The surface that the binder covered on its target, a DUF2267 domain-containing protein from Bradyrhizobium, was a patchwork of loops and short stretches of helix. Aromatic rings and prolines made up its middle, and mostly acidic side chains lined its rim. Every structure here was computed, and each change in binding was judged by how a predictive model scored it, with no laboratory measurement.

The target sequence: MTGKKPVELLAPHARANPTLESAEAEAMFRKFMSGEFSYDEISNRPDSPAYASAEVLATILPLMIDEWLARDDMENFLIYPMLAAVDPEEEGRNWKAERTQELTKLVDHEAVEKILKLVAAARVDPPIPMDELDRIAAFWNSKLGSRGSPA

The starting binder, a 71-residue miniprotein: RRRRRRRRVLRMVLRFLRRVDPREYREAKSLVRRNGDSTDVIIDILRRLVRRFPRMRDFLERLIKRFEDDD

Structure prediction before any mutation:
């Protein structure tokens, strides 16, 4: 099982170019992976999910989604990195698409359902274009139904 | 619809700044009071955030581009 003191807390680009910011994100992720997740802390650092490895995202993304939905937190900047983390075709860097693909291998059925709930909630007042929300929803729905087997 | 989007983004910015940089919070509020919350003002505020918080550049630049493309 993953989630206990993973060797790689940071995405490859962040490991390749260490900065004060990536070190701070790494320290925060280490705390979260030890069981001390803080929604308020990551809300104050909305840039930090971009530094996260797929393993960190697999652990904290469901927690972020749970808190976001429970708080109805439509005005939190965190919505942008949350949606970017699950977008298979996020514009920009190839590493984001690769991380999203790796994420599909790490999350369980329940986490996929939470991602789809996030996208559905975002449709009420879309923070990103609807075609991007549609792309995300189609991708994750395909992960839910493509197996035809138990989660 | 465009007005609702602008106001939502502005509230996101102000909520964030209130928590992490009260001085920038007051300056952003002052800018909106003087100039309104037009698309150009929102873009100016977002560009100010990019300069103040360069680590947020990735998603802020995408957000700015969406406002520019809508205009």
């Amino acid at each position: 099982m993953t989630g206990k003191k993973p060797v790689e807390l940071l995405a490859p680009h962040a490991r390749a170019n260490p900065t004060l910011e990536s070190a701070e994100a790494e320290a925060m992720f280490r705390k979260f992976m030890s069981g001390e997740f803080s929604y308020d802390e990551i809300s104050n650092r909305p840039d930090s999910p971009a530094y996260a490895s797929a393993e960190v995202l697999a652990t904290i993304l469901p927690l972020m989604i749970d808190e976001w939905l429970a708080r109805d937190d439509m005005e939190n900047f965190l919505i942008y990195p949350m949606l970017a983390a699950v977008d298979p075709e996020e514009e920009g860097r190839n590493w984001k698409a690769e991380r999203t693909q790796e994420l599909t291998k790490l999350v369980d059925h329940e986490a996929v359902e939470k991602i789809l709930k996030l996208v559905a909630a975002a449709r009420v007042d879309p923070p990103i274009p609807m075609d991007e929300l549609d792309r995300i929803a189609a991708f994750w729905n395909s992960k839910l139904g493509s197996r035809g087997s138990p989660a | 619809r465009r007005r609702r989007r602008r106001r939502r983004v502005l509230r996101m910015v102000l909520r964030f700044l209130r928590r992490v940089d009260p001085r920038e919070y007051r300056e952003a509020k002052s800018l909106v009071r003087r100039n309104g919350d037009s698309t150009d003002v929102i873009i100016d505020i977002l560009r100010r955030l990019v300069r103040r918080f360069p680590r947020m550049r990735d998603f802020l630049e995408r957000l700015i581009k969406r406002f520019e493309d809508d205009d």

The binder lay against this surface mainly through its first and fourth helices. Its Met12, Val13, Phe16, Leu49, Met56, Phe59 and Leu60 gathered around the target's Phe77, while its arginines reached toward the rim. A script chose the mutations, all of them in the binder, and each mutant was made from and compared with the incumbent, the best design up to that point.

Met12→Ser changed a first-helix residue that rested against the target's Glu75, Phe77 and Tyr80. The mutant was predicted to bind more weakly. Serine still touched Phe77 and hydrogen-bonded to the backbone of Glu75, but it fell short of Tyr80. One polar bond was probably poor compensation for a long nonpolar side chain.

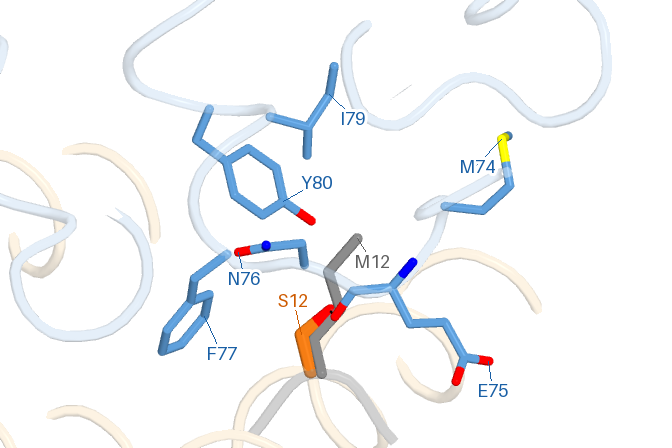
Met12→Ser near the target's Glu75, Phe77 and Tyr80, with the old side chain in gray, the new one in orange and target residues in blue. Each close-up shows one of several predicted models, with close polar atoms joined by dashes; some don't hold up in repeat predictions, and the text doesn't count them.

Next door, Arg11→Glu reversed the charge of a residue that lay along the target's Glu75 and formed a salt bridge with it. This mutant was far inferior by the score, and the model could not place it on the target with confidence. Setting one carboxylate beside another had presumably turned attraction into repulsion.

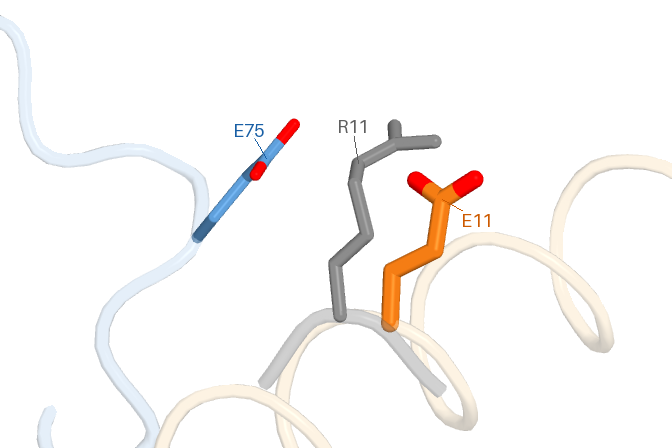
Arg11→Glu beside the target's Glu75.

Arg55→Met and Arg66→Lys came together in the fourth helix. Arg55 touched the target's Glu21 and made a salt bridge to Asp47, though it also sat near the like-charged Arg45. Arg66 leaned on the target's Ile128 and Pro129 and paired with Glu132. Predicted binding weakened. Met55 kept touching Glu21 and Asp47 without the charge, and Lys66 found no lasting partner. Lost salt bridges may have mattered, but either mutation could have been responsible.

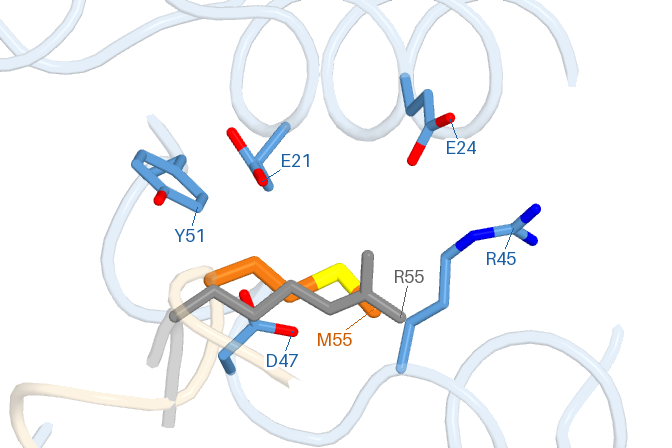
Arg55→Met with the target's Glu21, Arg45 and Asp47.

Arg55→Gly removed the side chain that lay among the target's Glu21, Arg45 and Asp47. The mutant was superior by the score and became the incumbent. Glycine only grazed the target, but elsewhere the binder's Met56 reached Asp47, its Asp58 paired with Lys96, and its Phe59 traded Pro46 for Pro81. Shedding bulk and a repulsion from Arg45 may have let the helix settle differently, even at the price of a salt bridge.

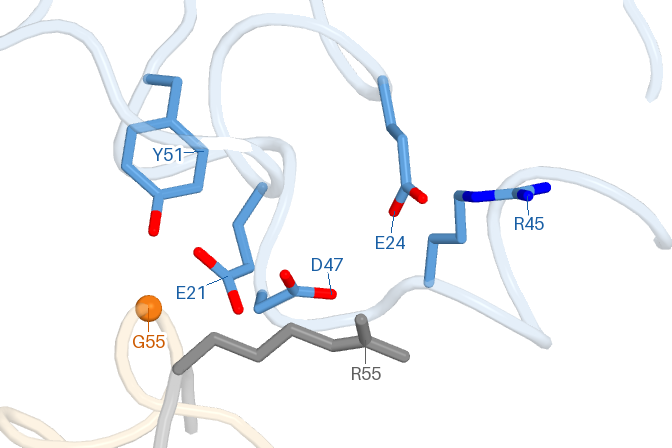
Arg55→Gly among the target's Glu21, Arg45, Asp47 and Tyr51.

Arg8→Tyr and Arg62→Asn replaced two arginines on the rim. In the first helix, Arg8 held the target's Asp125 by a salt bridge and a backbone hydrogen bond; in the fourth, Arg62 paired with the target's Glu91 and Glu132. The double mutant was predicted to bind more weakly. Tyr8 lay against Met74, Glu75 and Pro127 and bonded to the Met74 backbone, while Asn62 made no consistent contact. The new packing apparently did not repay the combined loss of charge pairs.

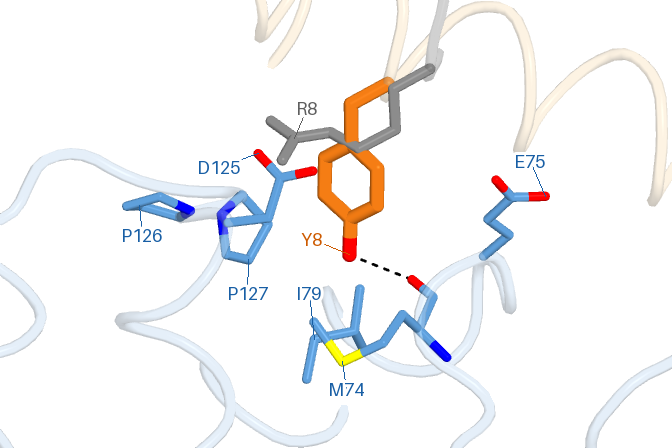
Arg8→Tyr near the target's Met74, Glu75, Asp125 and Pro127.

Met12→Val put a short, branched side chain where methionine spanned the target's Glu75, Phe77 and Tyr80. By the score, it was inferior. Valine kept the first two contacts but, like serine, missed Tyr80, suggesting that being nonpolar was not enough here.

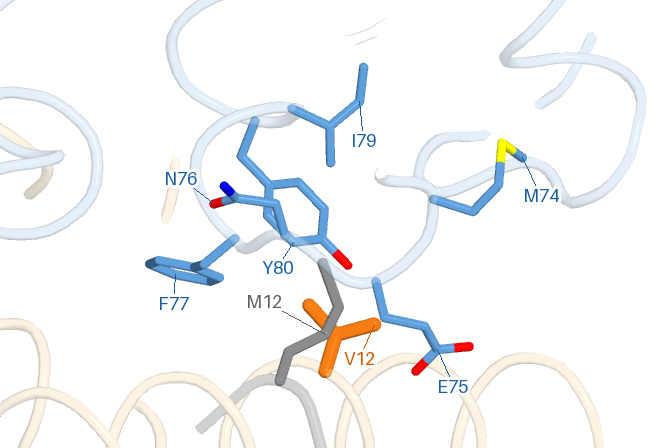
Met12→Val facing the target's Glu75, Phe77 and Tyr80.

Arg8→Asn, at the contact with the target's Asp125, was combined with Phe16→Tyr, at a first-helix ring that sat against the target's Pro46 and Phe77. Predicted binding was much weaker. Asn8 offered Asp125 a hydrogen bond in place of a salt bridge, and Tyr16 touched only Pro46. The binder's Leu49 and Phe59 also let go of Phe77. The added hydroxyl may have disturbed the nonpolar cluster, though its effect could not be separated from the lost charge.

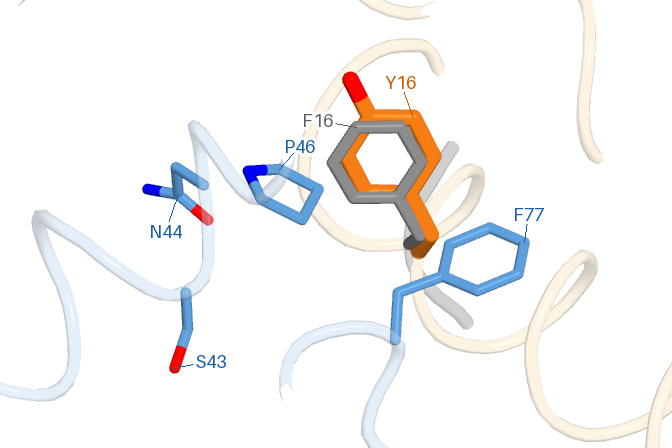
Phe16→Tyr beside the target's Asn44, Pro46 and Phe77.

Asp58→Ser altered the fourth-helix residue that formed a salt bridge with the target's Lys96. The score was essentially unchanged, and the incumbent stayed. Serine had no regular partner on the target, so that bridge was probably worth little, as is common when water competes for both charges.

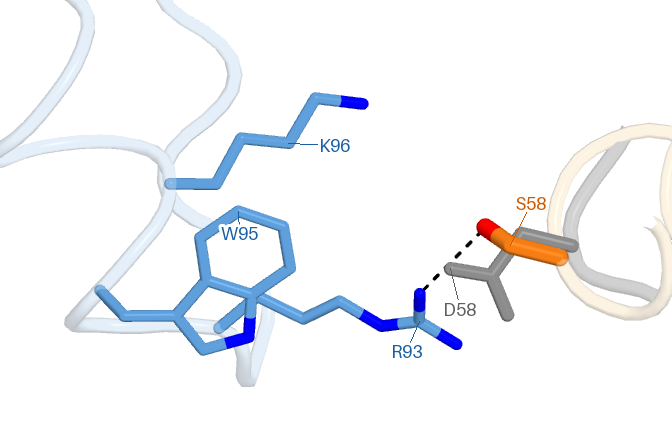
Asp58→Ser near the target's Arg93, Trp95 and Lys96.

Asp58→Asn, at the same Lys96 contact, arrived with Met12→Leu, at the spot facing the target's Glu75, Phe77 and Tyr80. Together they were inferior by the score. Asn58 hydrogen-bonded to the target's Glu90, and Leu12 kept methionine's partners while adding Asn76. Since position 58 had tolerated serine, leucine was the likelier cause, though the pair could not establish that.

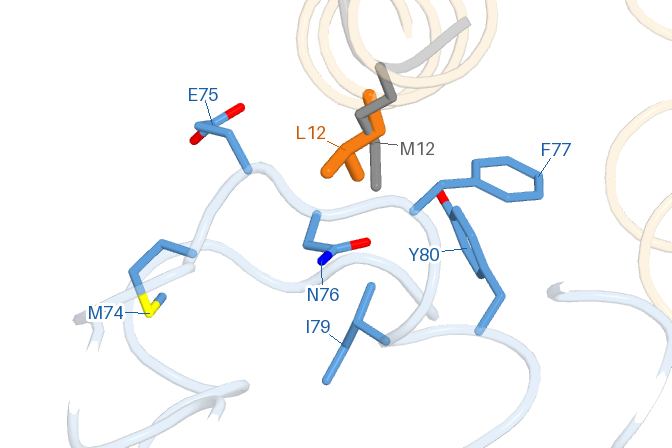
Met12→Leu with the target's Glu75, Asn76, Phe77 and Tyr80.

Arg66→Lys was then made alone. In the incumbent, this arginine hydrogen-bonded to the backbone of the target's Pro127 and lay across Ile128 and Pro129. The mutant was predicted to bind more weakly. Lysine preserved the bond but lost both packing contacts, so keeping the charge did not seem sufficient. This mutation may also have contributed to the earlier setback alongside Arg55→Met.

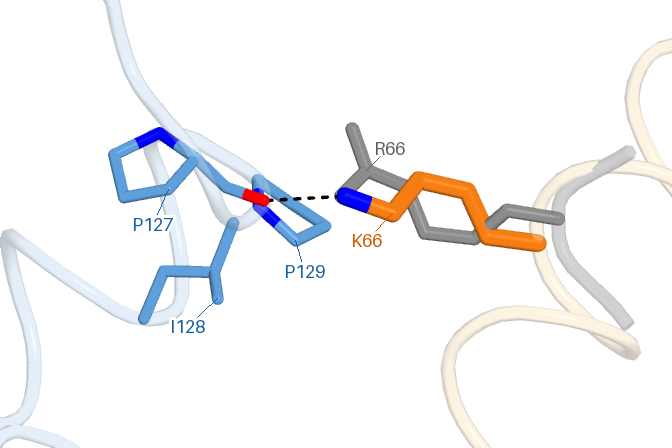
Arg66→Lys along the target's Pro127, Ile128 and Pro129.

Leu63→Phe enlarged a fourth-helix side chain that touched the target's Tyr80. It proved inferior by the score. The ring still met Tyr80, but the binder's nearby Arg66 gave up Pro127 and Ile128 and paired with Glu132. The extra bulk may have nudged this end of the helix out of position.

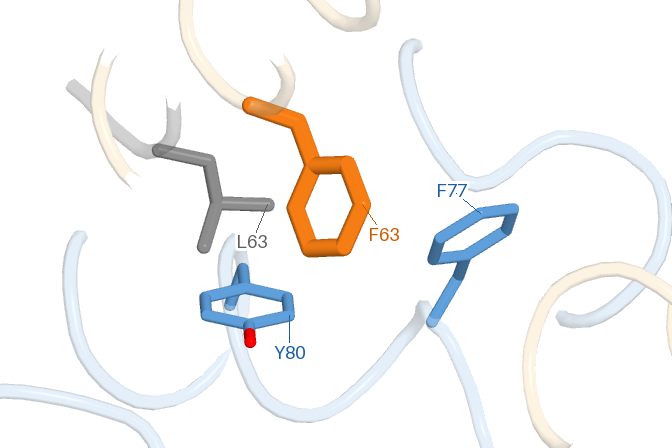
Leu63→Phe next to the target's Phe77 and Tyr80.

Val13→Ile and Leu63→Ile changed one residue in each of the two helices, the former against the target's Phe77 and the latter against its Tyr80. This mutant was predicted to bind more tightly, and both mutations were carried forward. Each isoleucine kept its predecessor's partner. An extra carbon at 13 and a relocated branch at 63 could have made for a snugger fit around the rings, but neither could be credited individually.

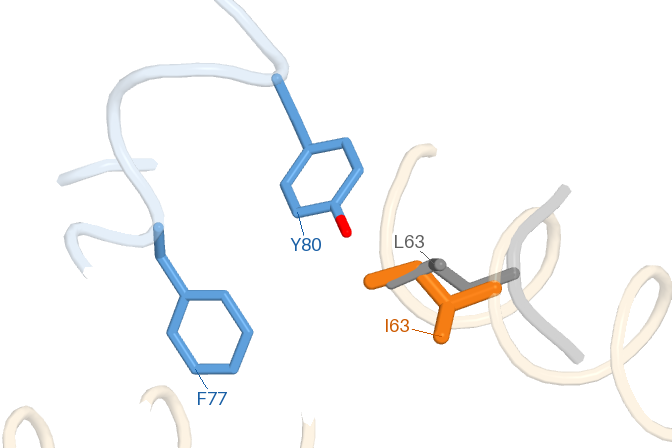
Leu63→Ile next to the target's Phe77 and Tyr80.

On this new incumbent, Met12→Leu was made by itself, again where methionine met the target's Glu75, Phe77 and Tyr80. The score ranked it inferior. Leucine added Asn76 as before, but the binder's Leu60 lost Phe77 and its Arg15 lost a salt bridge to Asp73. A branched side chain may have displaced neighbors that the slender methionine accommodated.

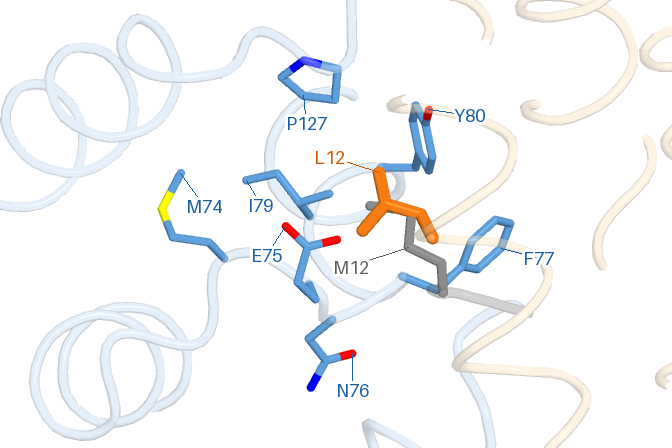
Met12→Leu among the target's Glu75, Asn76, Phe77 and Tyr80.

Ile13→Leu swapped one isomer for another against the target's Phe77. Predicted binding became weaker. Leucine touched the same ring, so the contacts gave no explanation, although a subtle preference for shape was plausible.

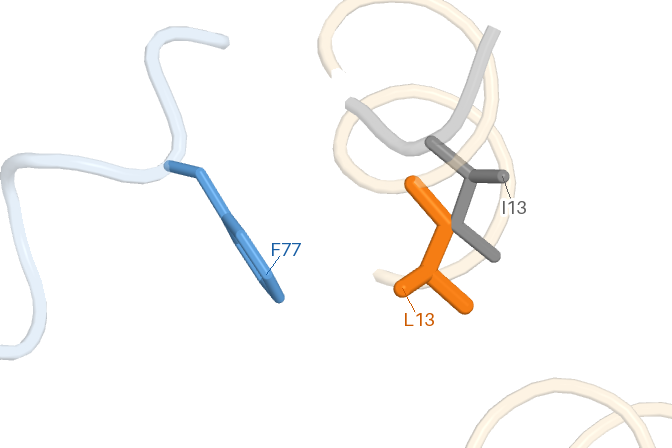
Ile13→Leu against the target's Phe77.

Arg66→Phe put an aromatic ring in place of the side chain that bonded to the target's Pro127 backbone and covered Ile128 and Pro129. It scored about level with the incumbent and was not adopted. Phenylalanine retained the packing without the hydrogen bond, implying that neither that bond nor the charge was essential.

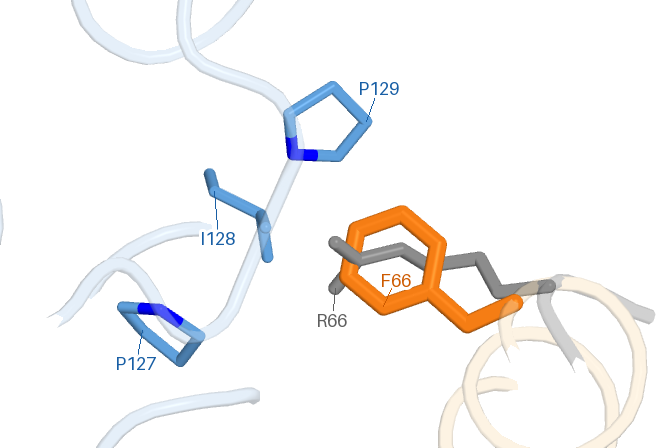
Arg66→Phe over the target's Pro127, Ile128 and Pro129.

Arg66→Gln placed a shorter, neutral, polar residue at the same contact with the target's Pro127, Ile128 and Pro129. The mutant was superior by the score and took over as incumbent. Glutamine merely brushed those three residues. With lysine inferior and phenylalanine level, neither charge nor packing alone accounted for the series, and the contacts left the gain unexplained.

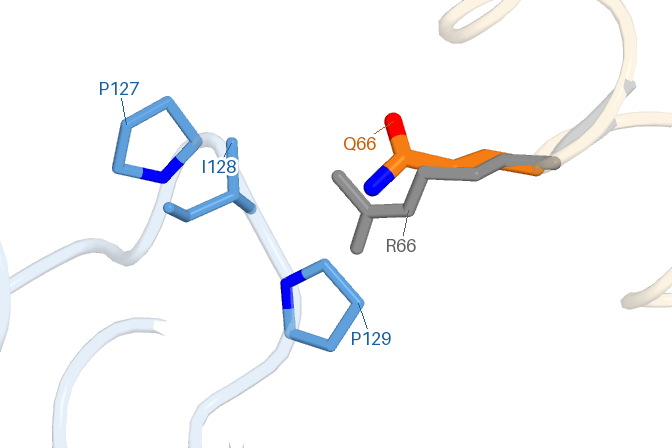
Arg66→Gln by the target's Pro127, Ile128 and Pro129.

Met12→Leu recurred with Gln66 in place, at a methionine still touching the target's Glu75, Phe77 and Tyr80. This time the mutant was predicted to bind much more weakly. Leucine again added Asn76, while the binder's Arg15 lost Asp73, Leu49 lost Phe77 and Phe59 lost Pro46. The binder's Arg62 gained a bridge to Glu89 but came close to the target's positive Lys96 and Arg135. A local misfit seemed to spread across the interface.

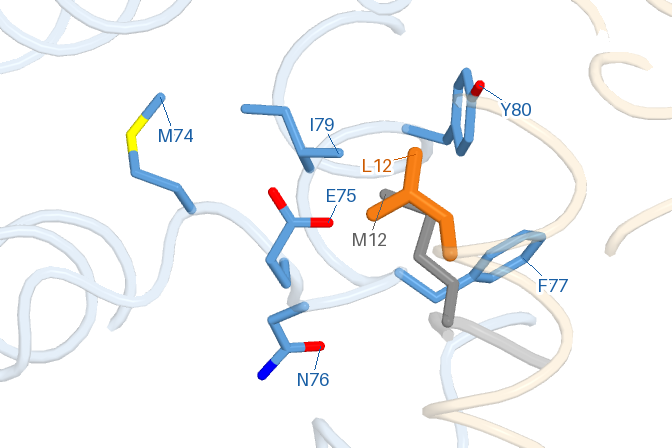
Met12→Leu at the target's Glu75, Asn76, Phe77 and Tyr80.

Met12→Phe brought a rigid ring to that site beside the target's Glu75, Phe77 and Tyr80. It was far inferior by the score. Phenylalanine kept all three partners and reached Met74 and Ile79 as well. Touching more residues evidently did not guarantee a better fit, perhaps because the ring could not bend into the space as methionine did.

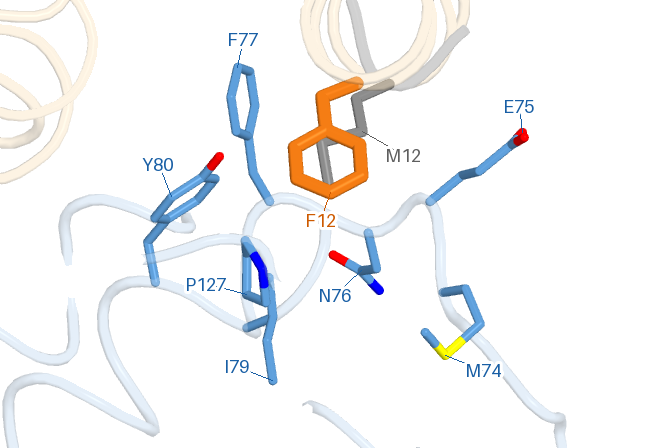
Met12→Phe with the target's Met74, Glu75, Phe77, Ile79 and Tyr80.

Phe16→Leu and Leu60→Phe in effect moved a ring from the first helix to the fourth. Phe16 touched the target's Asn44, Pro46 and Phe77, and Leu60 touched Phe77. The mutant was predicted to bind more weakly. Both replacements kept those partners, but the binder's Leu49 and Phe59 lost Phe77, with Phe59 also leaving Pro46. New contacts from the binder's Phe53 and Pro54 apparently did not make up for it, suggesting that the placement of bulk in the cluster mattered.

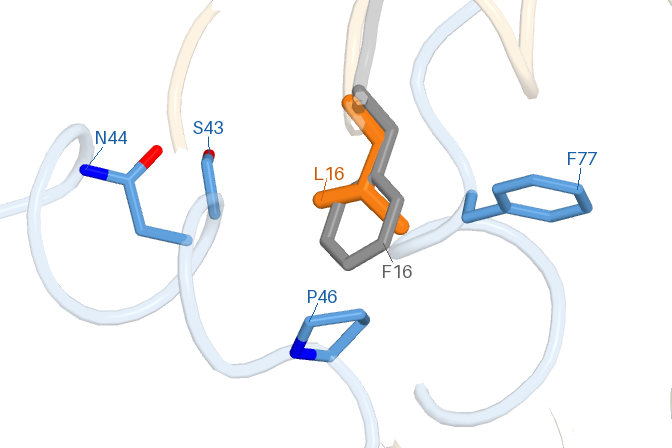
Phe16→Leu near the target's Asn44, Pro46 and Phe77.

The best design overall carried Val13→Ile, Arg55→Gly, Leu63→Ile and Arg66→Gln. It was far superior to the starting binder by the score, and its interface was predicted with confidence.

Its sequence: RRRRRRRRVLRMILRFLRRVDPREYREAKSLVRRNGDSTDVIIDILRRLVRRFPGMRDFLERIIKQFEDDD

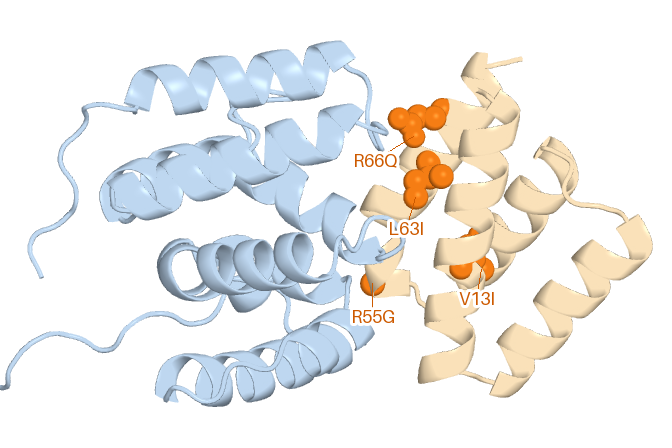
The final complex, with the target in pale blue, the binder in pale orange and the side chains that differ from the start as orange spheres.

The predictions favored a closely fitted nonpolar cluster around the target's Phe77, Tyr80 and Pro46. In the binder, that meant Met12, Ile13, Phe16, Leu60 and Ile63, supported by Leu49, Met56 and Phe59, which were never varied. Position 12 appeared to need methionine's length and flexibility, since smaller, branched and aromatic replacements all scored lower. The isoleucines at 13 and 63 helped as a pair, whereas leucine at 13 and phenylalanine at 63 were disfavored.

On the rim, the predictions favored positive charge facing the target's acids, most clearly at the binder's Arg11 opposite Glu75. The evidence for its Arg8 opposite Asp125 and Arg62 opposite Glu132 came only from double mutants. Other charges were dispensable: position 55 did better as glycine, 66 did better as glutamine, and 58 tolerated serine. By these predictions, a binder for this surface should avoid an acid facing Glu75, lysine at 66, and added bulk against Phe77 and Tyr80 that gains contacts at the expense of fit.